A minibinder against a Nocardiopsis peptidase inhibitor of family I36

Target sequence: MSEVMRAAALTLGSAVLATALTSPPAHAQEPAAVEAAACSFYANSPYKSASKTVAARAGSSGCPNNWSFDVYLESSRWWGWARDSHVRWVGSSSRTLSAGCAGTHDHRLRIIGNNGAWTSGKTSSTVTLTC

Starting binder sequence: QKYSELSSKELLKFLRKEKKKLTADELEELVNALLKNANEDRAVEVFMAFYKAGLAKRFYKVVKKNFRDKFSDSFIAFMEKKAKEQ

Here is the predicted structure of the unmutated complex.
Amino acid sequence: MSEVMRAAALTLGSAVLATALTSPPAHAQEPAAVEAAACSFYANSPYKSASKTVAARAGSSGCPNNWSFDVYLESSRWWGWARDSHVRWVGSSSRTLSAGCAGTHDHRLRIIGNNGAWTSGKTSSTVTLTC
Amino acid sequence: QKYSELSSKELLKFLRKEKKKLTADELEELVNALLKNANEDRAVEVFMAFYKAGLAKRFYKVVKKNFRDKFSDSFIAFMEKKAKEQ
């Protein structure tokens, strides 16, 4: 969803009665946009790493230890996206997630970062893979 | 005997027979046993049996209490939708 870090709001003055458009978005406490500019993360598209295995790589760089990341390797189902694998880390790291696969499904990798004040996420391109 | 070994068809038959007799605590114990070691595909099959038996709300309540972090956002949302239908 979110390149929300670039849209981080700054509160100026007290426009108390004009609540519709003068109020900043929810990002006024800590300038997460500044930290996000120094902290970056990614989720690459999944691929077959073996005949019955799907893998995908994610990472974070320049991220202080108040950032935590959850990464979900997912595959499509009629009811939504199934969680095939999950890892979590603090700060900067990179990991390859993998999971067994069967049949033909769409696959994607999601990374969600949280620093206590902001949550920001990225989703890889979706790929169709046959196992 | 072992709930984890029941097929979804067998589970549905059991639920239709027993649902009037299940207390909230007994239902929670049953759901916990079914989901403890279930992968998400199995968990969906289990949920659908409960839904077909008219027990989606009660199942979802247990999931929210005991399994909120185990399942994907998609599955949680799917269960919530089906629970509201009943």

The target was a family I36 peptidase inhibitor from Nocardiopsis, and the binder was a helical protein of 86 residues. The site centred on the target's loop residues Trp78 and Trp79, with Arg77 and the stretch from Gly80 to Arg83 in the adjoining strands. All structures and rankings here came from computation, and no affinity was measured.

In the starting model, target Trp79 lay against Glu40 and Val44 of the binder's third helix and Ser74, Phe75 and Phe78 of its fifth. Binder Asp41 formed a salt bridge with target Arg77, while the loop before the fifth helix made hydrogen bonds to target Trp81 and Arg83.

Trial 1 changed binder Glu40 to Tyr. The glutamate had rested against target Trp79 and hydrogen-bonded to the backbone of Arg83. The variant ranked far lower than the starting design. Tyrosine touched target Trp79, Ala82 and Arg83 but made no hydrogen bond, and the binder shifted, its Ser74 losing contact with target Trp79 and Trp81. The bulky ring probably could not fit without displacing other parts of the interface.

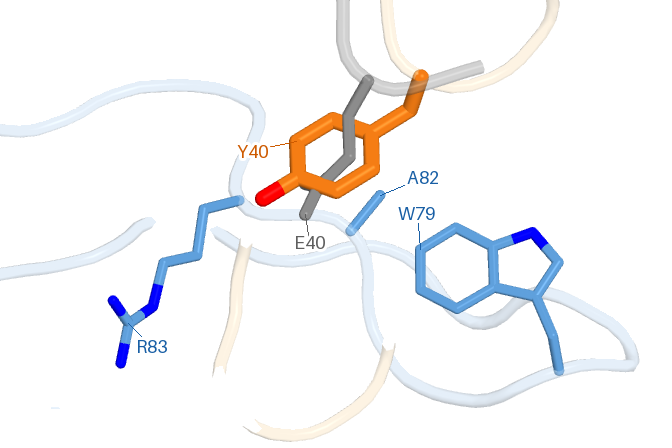
Binder Glu40 to Tyr, with the old side chain in gray, the new one in orange, and target Trp79, Ala82 and Arg83 in blue. Here and below, any dashes link polar atoms that lie close in one sampled model; the description keeps to bonds found in a majority of the models.

Trial 2 combined binder Val44 to Leu with Phe78 to Gly. Both old residues had touched target Trp79, and the phenylalanine also met target Trp78. This pair ranked far lower, and the binder could not be placed reliably. Crowding by leucine, loss of the ring or glycine's tendency to loosen a helix could each have contributed.

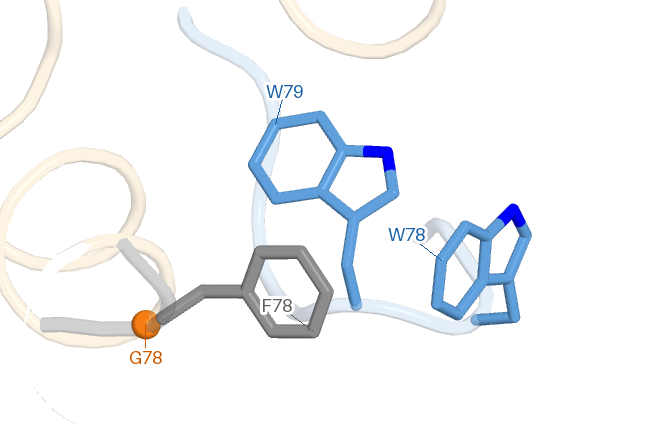
Binder Phe78 to Gly, superimposed on the earlier pose, with target Trp78 and Trp79.

In trial 3, binder Glu40 to Trp replaced the side chain lying between target Trp79 and the Arg83 backbone. The result ranked far below the starting design, with no dependable model of the complex. As with tyrosine, a large ring seemed a poor substitute for a carboxylate that could accept a backbone hydrogen bond.

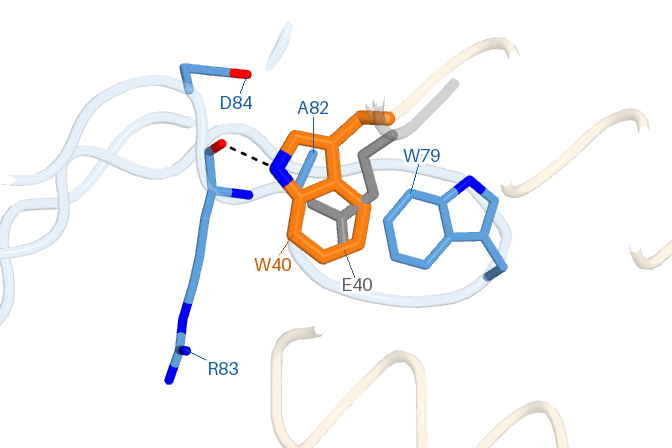
Binder Glu40 to Trp beside target Trp79, Ala82, Arg83 and Asp84.

Trial 4 changed binder Phe75 to Lys, where the fifth helix had presented a ring to target Trp79. It ranked far lower, and its position on the target was uncertain. A flexible, charged side chain presumably could not supply the nonpolar surface that phenylalanine had offered the tryptophan.

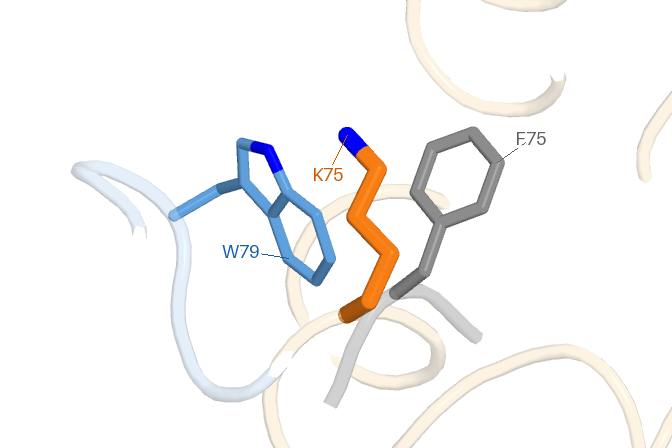
Binder Phe75 to Lys next to target Trp79.

The mutation in trial 5 was Lys70 to His, at a binder loop residue that had only grazed target Arg83. The ranking was essentially unchanged, and the starting design was kept. Histidine hydrogen-bonded to that arginine through its own backbone, an interaction that needs no particular side chain, which may explain the indifference.

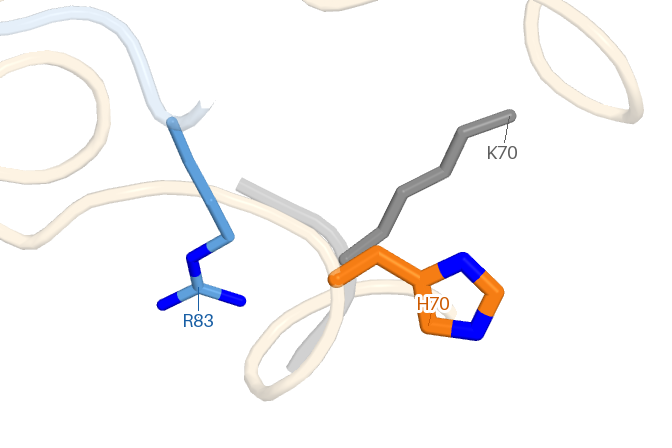
Binder Lys70 to His near target Arg83.

Trial 6 changed binder Val44 to Ala, at a third-helix contact with target Trp79. This variant ranked higher and became the best design so far. Alanine still reached the tryptophan, while binder Glu40 gained a contact with target Ala82 and binder Ser74 lost its contact with target Trp79. The smaller side chain may have let the helix settle more comfortably, and alanine also generally suits helices better than valine does.

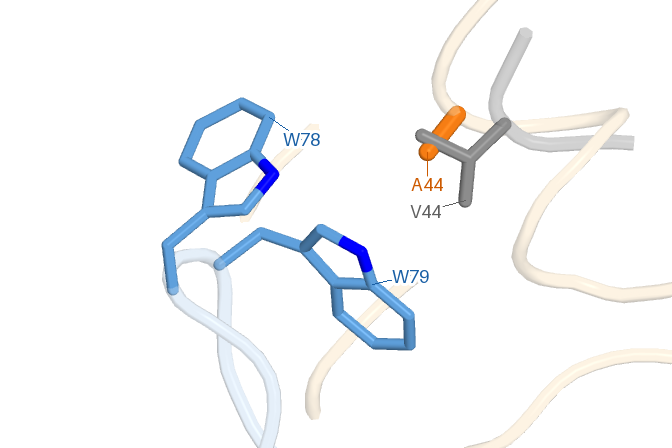
Binder Val44 to Ala with target Trp78 and Trp79.

With Ala44 carried forward, trial 7 changed binder Ser72 to Asn. This loop serine had hydrogen-bonded to the backbone of target Trp81. The mutation ranked lower. Asparagine kept that bond, added one to target Glu74 and lay against target Trp81 and Arg83, so the contacts did not explain the decline.

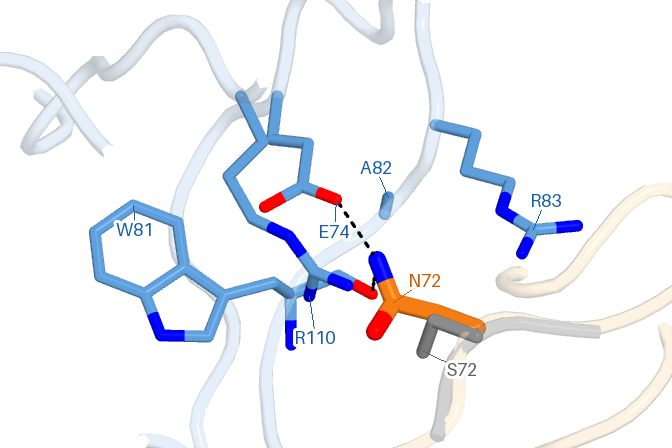
Binder Ser72 to Asn, the old binder superimposed on the new pose, with target Glu74, Trp81, Arg83 and Arg110.

Trial 8 paired binder Glu40 to Asp with Phe75 to Val. The glutamate had touched target Trp79 and Ala82 and bonded to the Arg83 backbone, and the phenylalanine had leaned on the same tryptophan. Together the mutations ranked lower. Both new residues preserved those contacts, and aspartate added a salt bridge to target Arg83. That arginine also gained a contact with binder Ser72 but lost its hydrogen bond to the backbone of binder Asp69. Valine may have covered the tryptophan less well, although this trial alone could not separate the mutations.

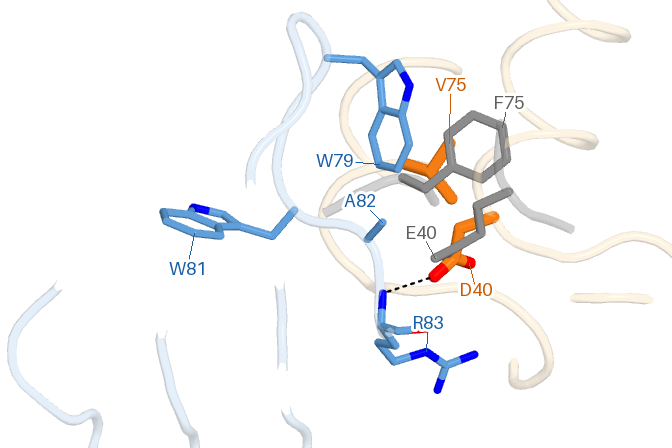
Binder Glu40 to Asp and Phe75 to Val with target Trp79, Trp81, Ala82 and Arg83.

Trial 9 changed binder Asp41 to Ala, at the third helix's salt bridge with target Arg77. The design ranked far lower and yielded no trustworthy arrangement of the two proteins. Alanine cannot pair with an arginine's positive charge, so the result suggested that the salt bridge helped anchor the binder.

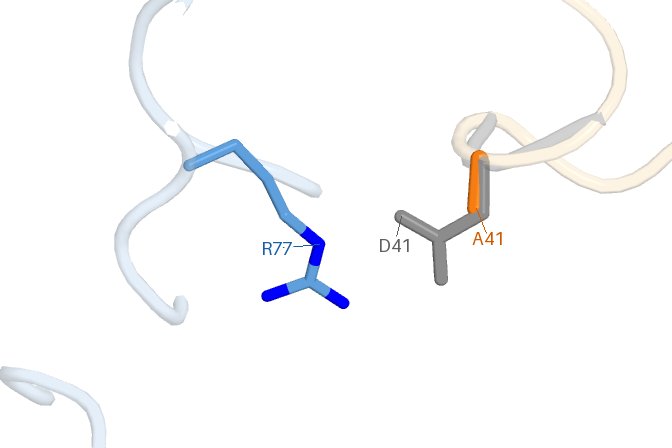
Binder Asp41 to Ala, superimposed on the earlier pose, with target Arg77.

In trial 10, binder Phe78 to Tyr added a hydroxyl to the ring touching target Trp78 and Trp79. It ranked far below the best design so far. Tyrosine still met both tryptophans, leaving no explanation in the contacts. One possibility was the cost of holding a polar group in nonpolar surroundings without a partner.

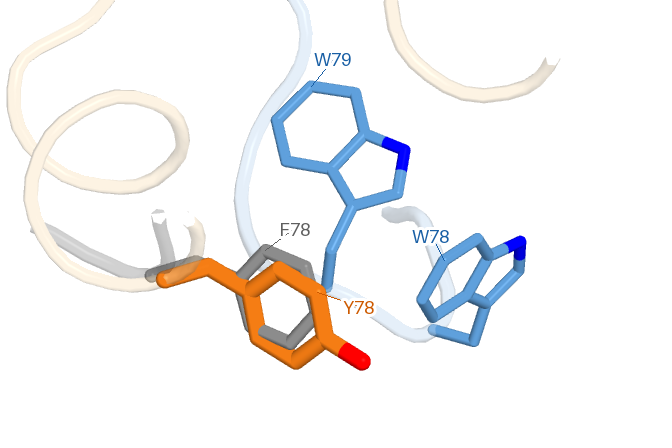
Binder Phe78 to Tyr against target Trp78 and Trp79.

Trial 11 changed binder Phe78 to Trp, at the same contact with the target's two loop tryptophans. This ranked lower, though less severely than tyrosine. The new ring touched both, and binder Ser72 gained a contact with target Arg83. Since the larger replacement did less harm, shape and the placement of polar atoms probably mattered more than size alone.

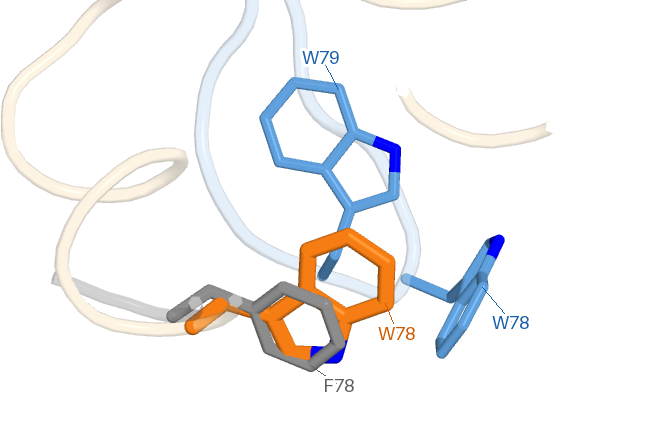
Binder Phe78 to Trp beside the target's Trp78 and Trp79.

Trial 12 brought together binder Phe75 to Tyr and Phe78 to Ile. Both rings had lain against target Trp79, the latter also against target Trp78. The combination ranked far lower, with no reliable placement. The added hydroxyl, the exchange of a flat ring for a branched chain, or both might have spoiled the fit.

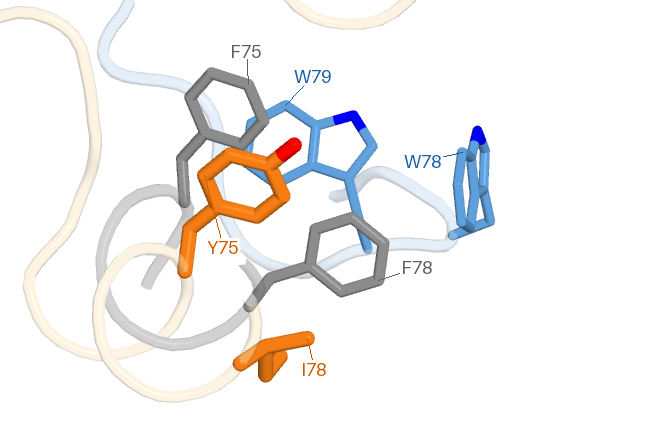
Binder Phe75 to Tyr and Phe78 to Ile, superimposed on the earlier pose, with target Trp78 and Trp79.

Binder Glu40 to Leu accompanied Phe75 to Tyr in trial 13. Both original residues had bordered target Trp79, and the glutamate also reached target Ala82 and the Arg83 backbone. The variant ranked far lower, and its contacts could not be established. Leucine cannot make the glutamate's hydrogen bond, but the tyrosine, shared with the previous trial, could equally have been responsible.

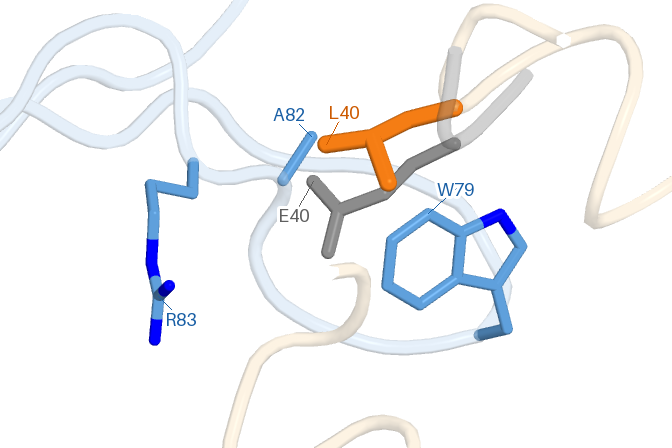
Binder Glu40 to Leu, superimposed on the earlier pose, with target Trp79, Ala82 and Arg83.

Trial 14 changed binder Phe75 to Ala, leaving a methyl group where a ring had met target Trp79. It ranked far lower and gave no credible complex. Taken with the lysine result, this suggested that the position needed a substantial nonpolar side chain, perhaps to support the binder's fold as well as the interface.

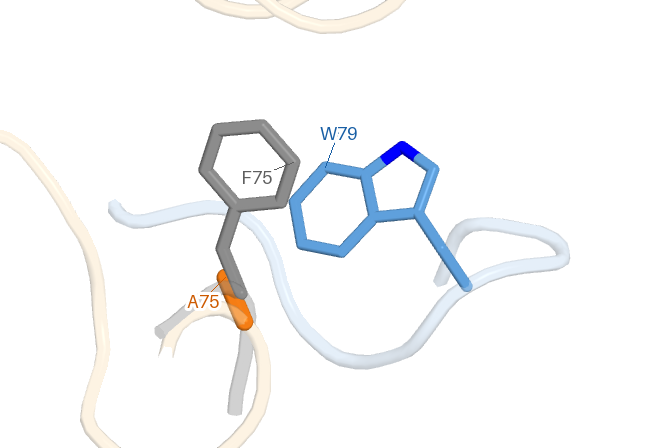
Binder Phe75 to Ala, superimposed on the earlier pose, with target Trp79.

In trial 15, binder Phe78 to Ser replaced the ring spanning target Trp78 and Trp79. The ranking was far lower, and the binder's orientation was unresolved. A small polar residue probably left both tryptophans poorly covered.

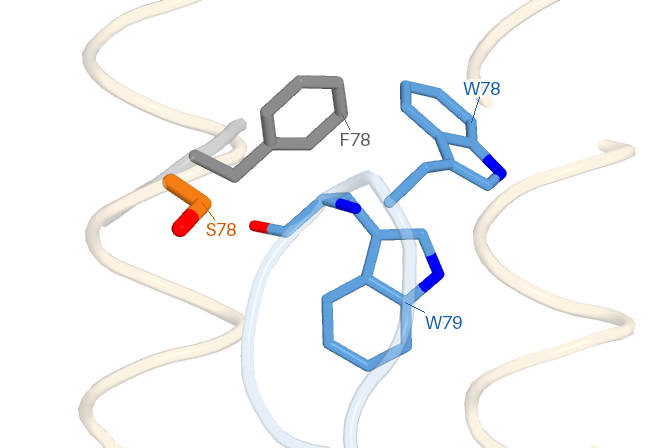
Binder Phe78 to Ser, superimposed on the earlier pose, with target Trp78 and Trp79.

Trial 16 changed binder Glu40 to Asp alone, shortening the residue that touched target Trp79 and Ala82 and bonded to the Arg83 backbone. It ranked higher, and Asp40 joined Ala44 in the best design so far. Aspartate retained those interactions, and binder Ser72 came into contact with target Arg83. The shorter chain may have held the same hydrogen bond with less flexibility to lose. The result also pointed to Phe75 to Val as the liability in trial 8.

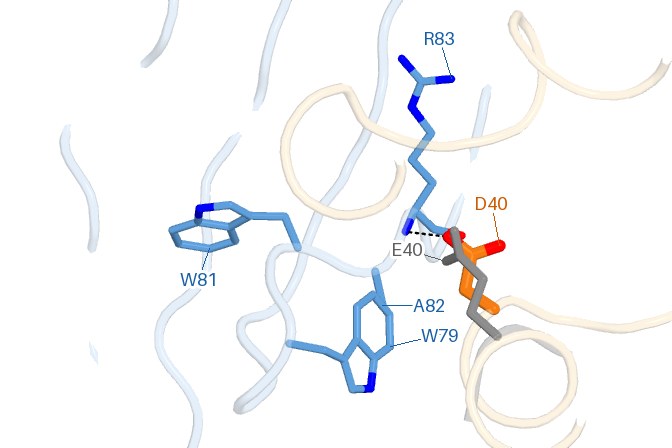
Binder Glu40 to Asp with target Trp79, Trp81, Ala82 and Arg83.

Trial 17 combined binder Ser72 to Asp with Phe78 to Leu. The serine had touched target Trp81 and Arg83 and bonded to the Trp81 backbone, while the phenylalanine had met target Trp78 and Trp79. The pair ranked far lower and could not be positioned with confidence. Losing the ring was a plausible cause, given the other results at binder position 78, but the aspartate's share remained unknown.

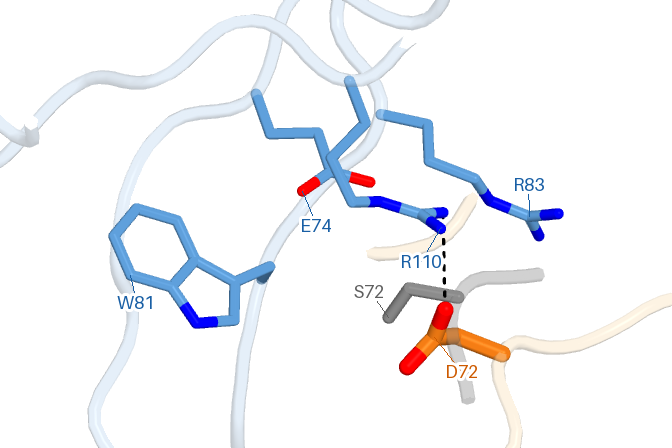
Binder Ser72 to Asp with target Glu74, Trp81, Arg83 and Arg110.

Trial 18 changed Asp69 to Ser and Ser72 to Glu in the binder's loop. The backbone of Asp69 had bonded to target Arg83, while Ser72 had touched target Trp81 and Arg83 and bonded to the Trp81 backbone. The variant ranked higher, and both mutations were kept. Ser69 preserved its predecessor's backbone bond. Glu72 still lay against target Trp81 and Arg83, but traded serine's hydrogen bond for salt bridges with target Arg108 and Arg110. These probably outweighed the nearby negative charge of target Glu74 and the loss of binder Phe71's backbone bond to target Arg83, although neither mutation was tested alone.

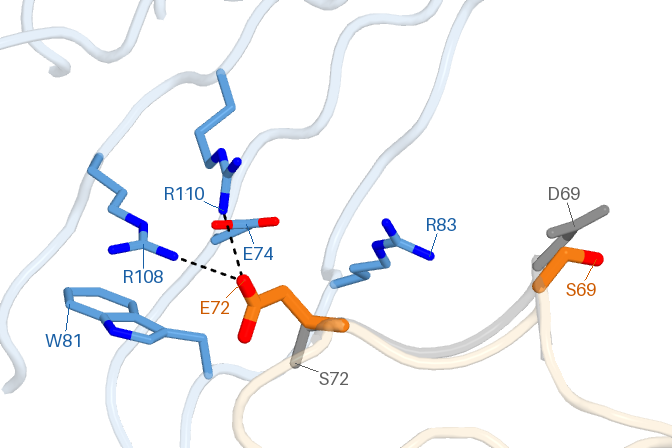
Binder Asp69 to Ser and Ser72 to Glu with target Glu74, Trp81, Arg83, Arg108 and Arg110.

Trial 19 changed binder Ser74 to Leu, at a fifth-helix residue that had hydrogen-bonded to the backbone of target Trp81. It ranked far below the best design so far, with no dependable geometry. Leucine lacks the hydroxyl and was probably too bulky to sit so near the target's strand.

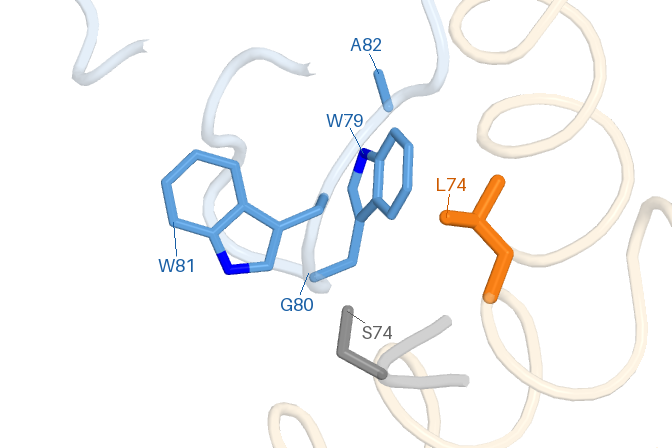
Binder Ser74 to Leu, superimposed on the earlier pose, with target Trp79, Gly80, Trp81 and Ala82.

The best design overall came from trial 18 and carried Glu40 to Asp, Val44 to Ala, Asp69 to Ser and Ser72 to Glu. It ranked far higher than the starting design, and its interface was predicted with confidence.

Final binder sequence: QKYSELSSKELLKFLRKEKKKLTADELEELVNALLKNANDDRAAEVFMAFYKAGLAKRFYKVVKKNFRSKFEDSFIAFMEKKAKEQ

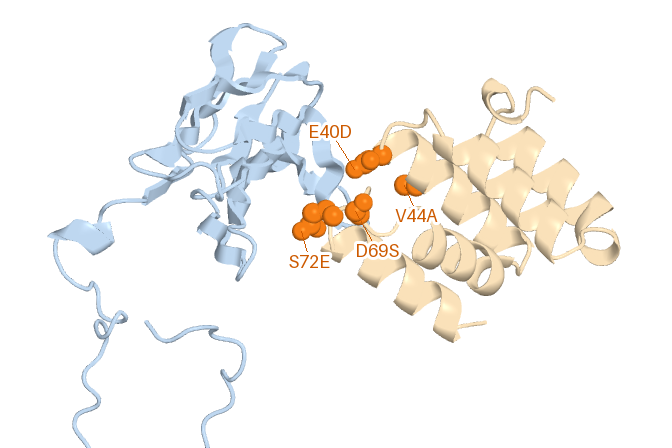
The whole final complex, with the target in pale blue, the binder in pale orange and the side chains that differ from the start as orange spheres.

The predictions favored a closely fitted nonpolar surface around target Trp78 and Trp79, supplied by binder Phe75, Phe78 and a small Ala44, with the untested Met48 also touching target Trp78. Every variant that replaced either phenylalanine ranked lower, even with another aromatic residue.

Around that core, they favored acidic binder residues of suitable reach: a short Asp40 at the backbone of target Arg83, Asp41 opposite target Arg77 and, in company with Ser69, a longer Glu72 extending to target Arg108 and Arg110. Binder position 74 appeared to need a small hydrogen-bonding side chain, whereas positions 69 and 70 worked through their backbones and seemed more tolerant. The binder changes to avoid, by these predictions, were large rings at 40, loss of the charge at 41, asparagine at 72, nonpolar bulk at 74, and smaller or more polar replacements at 75 and 78.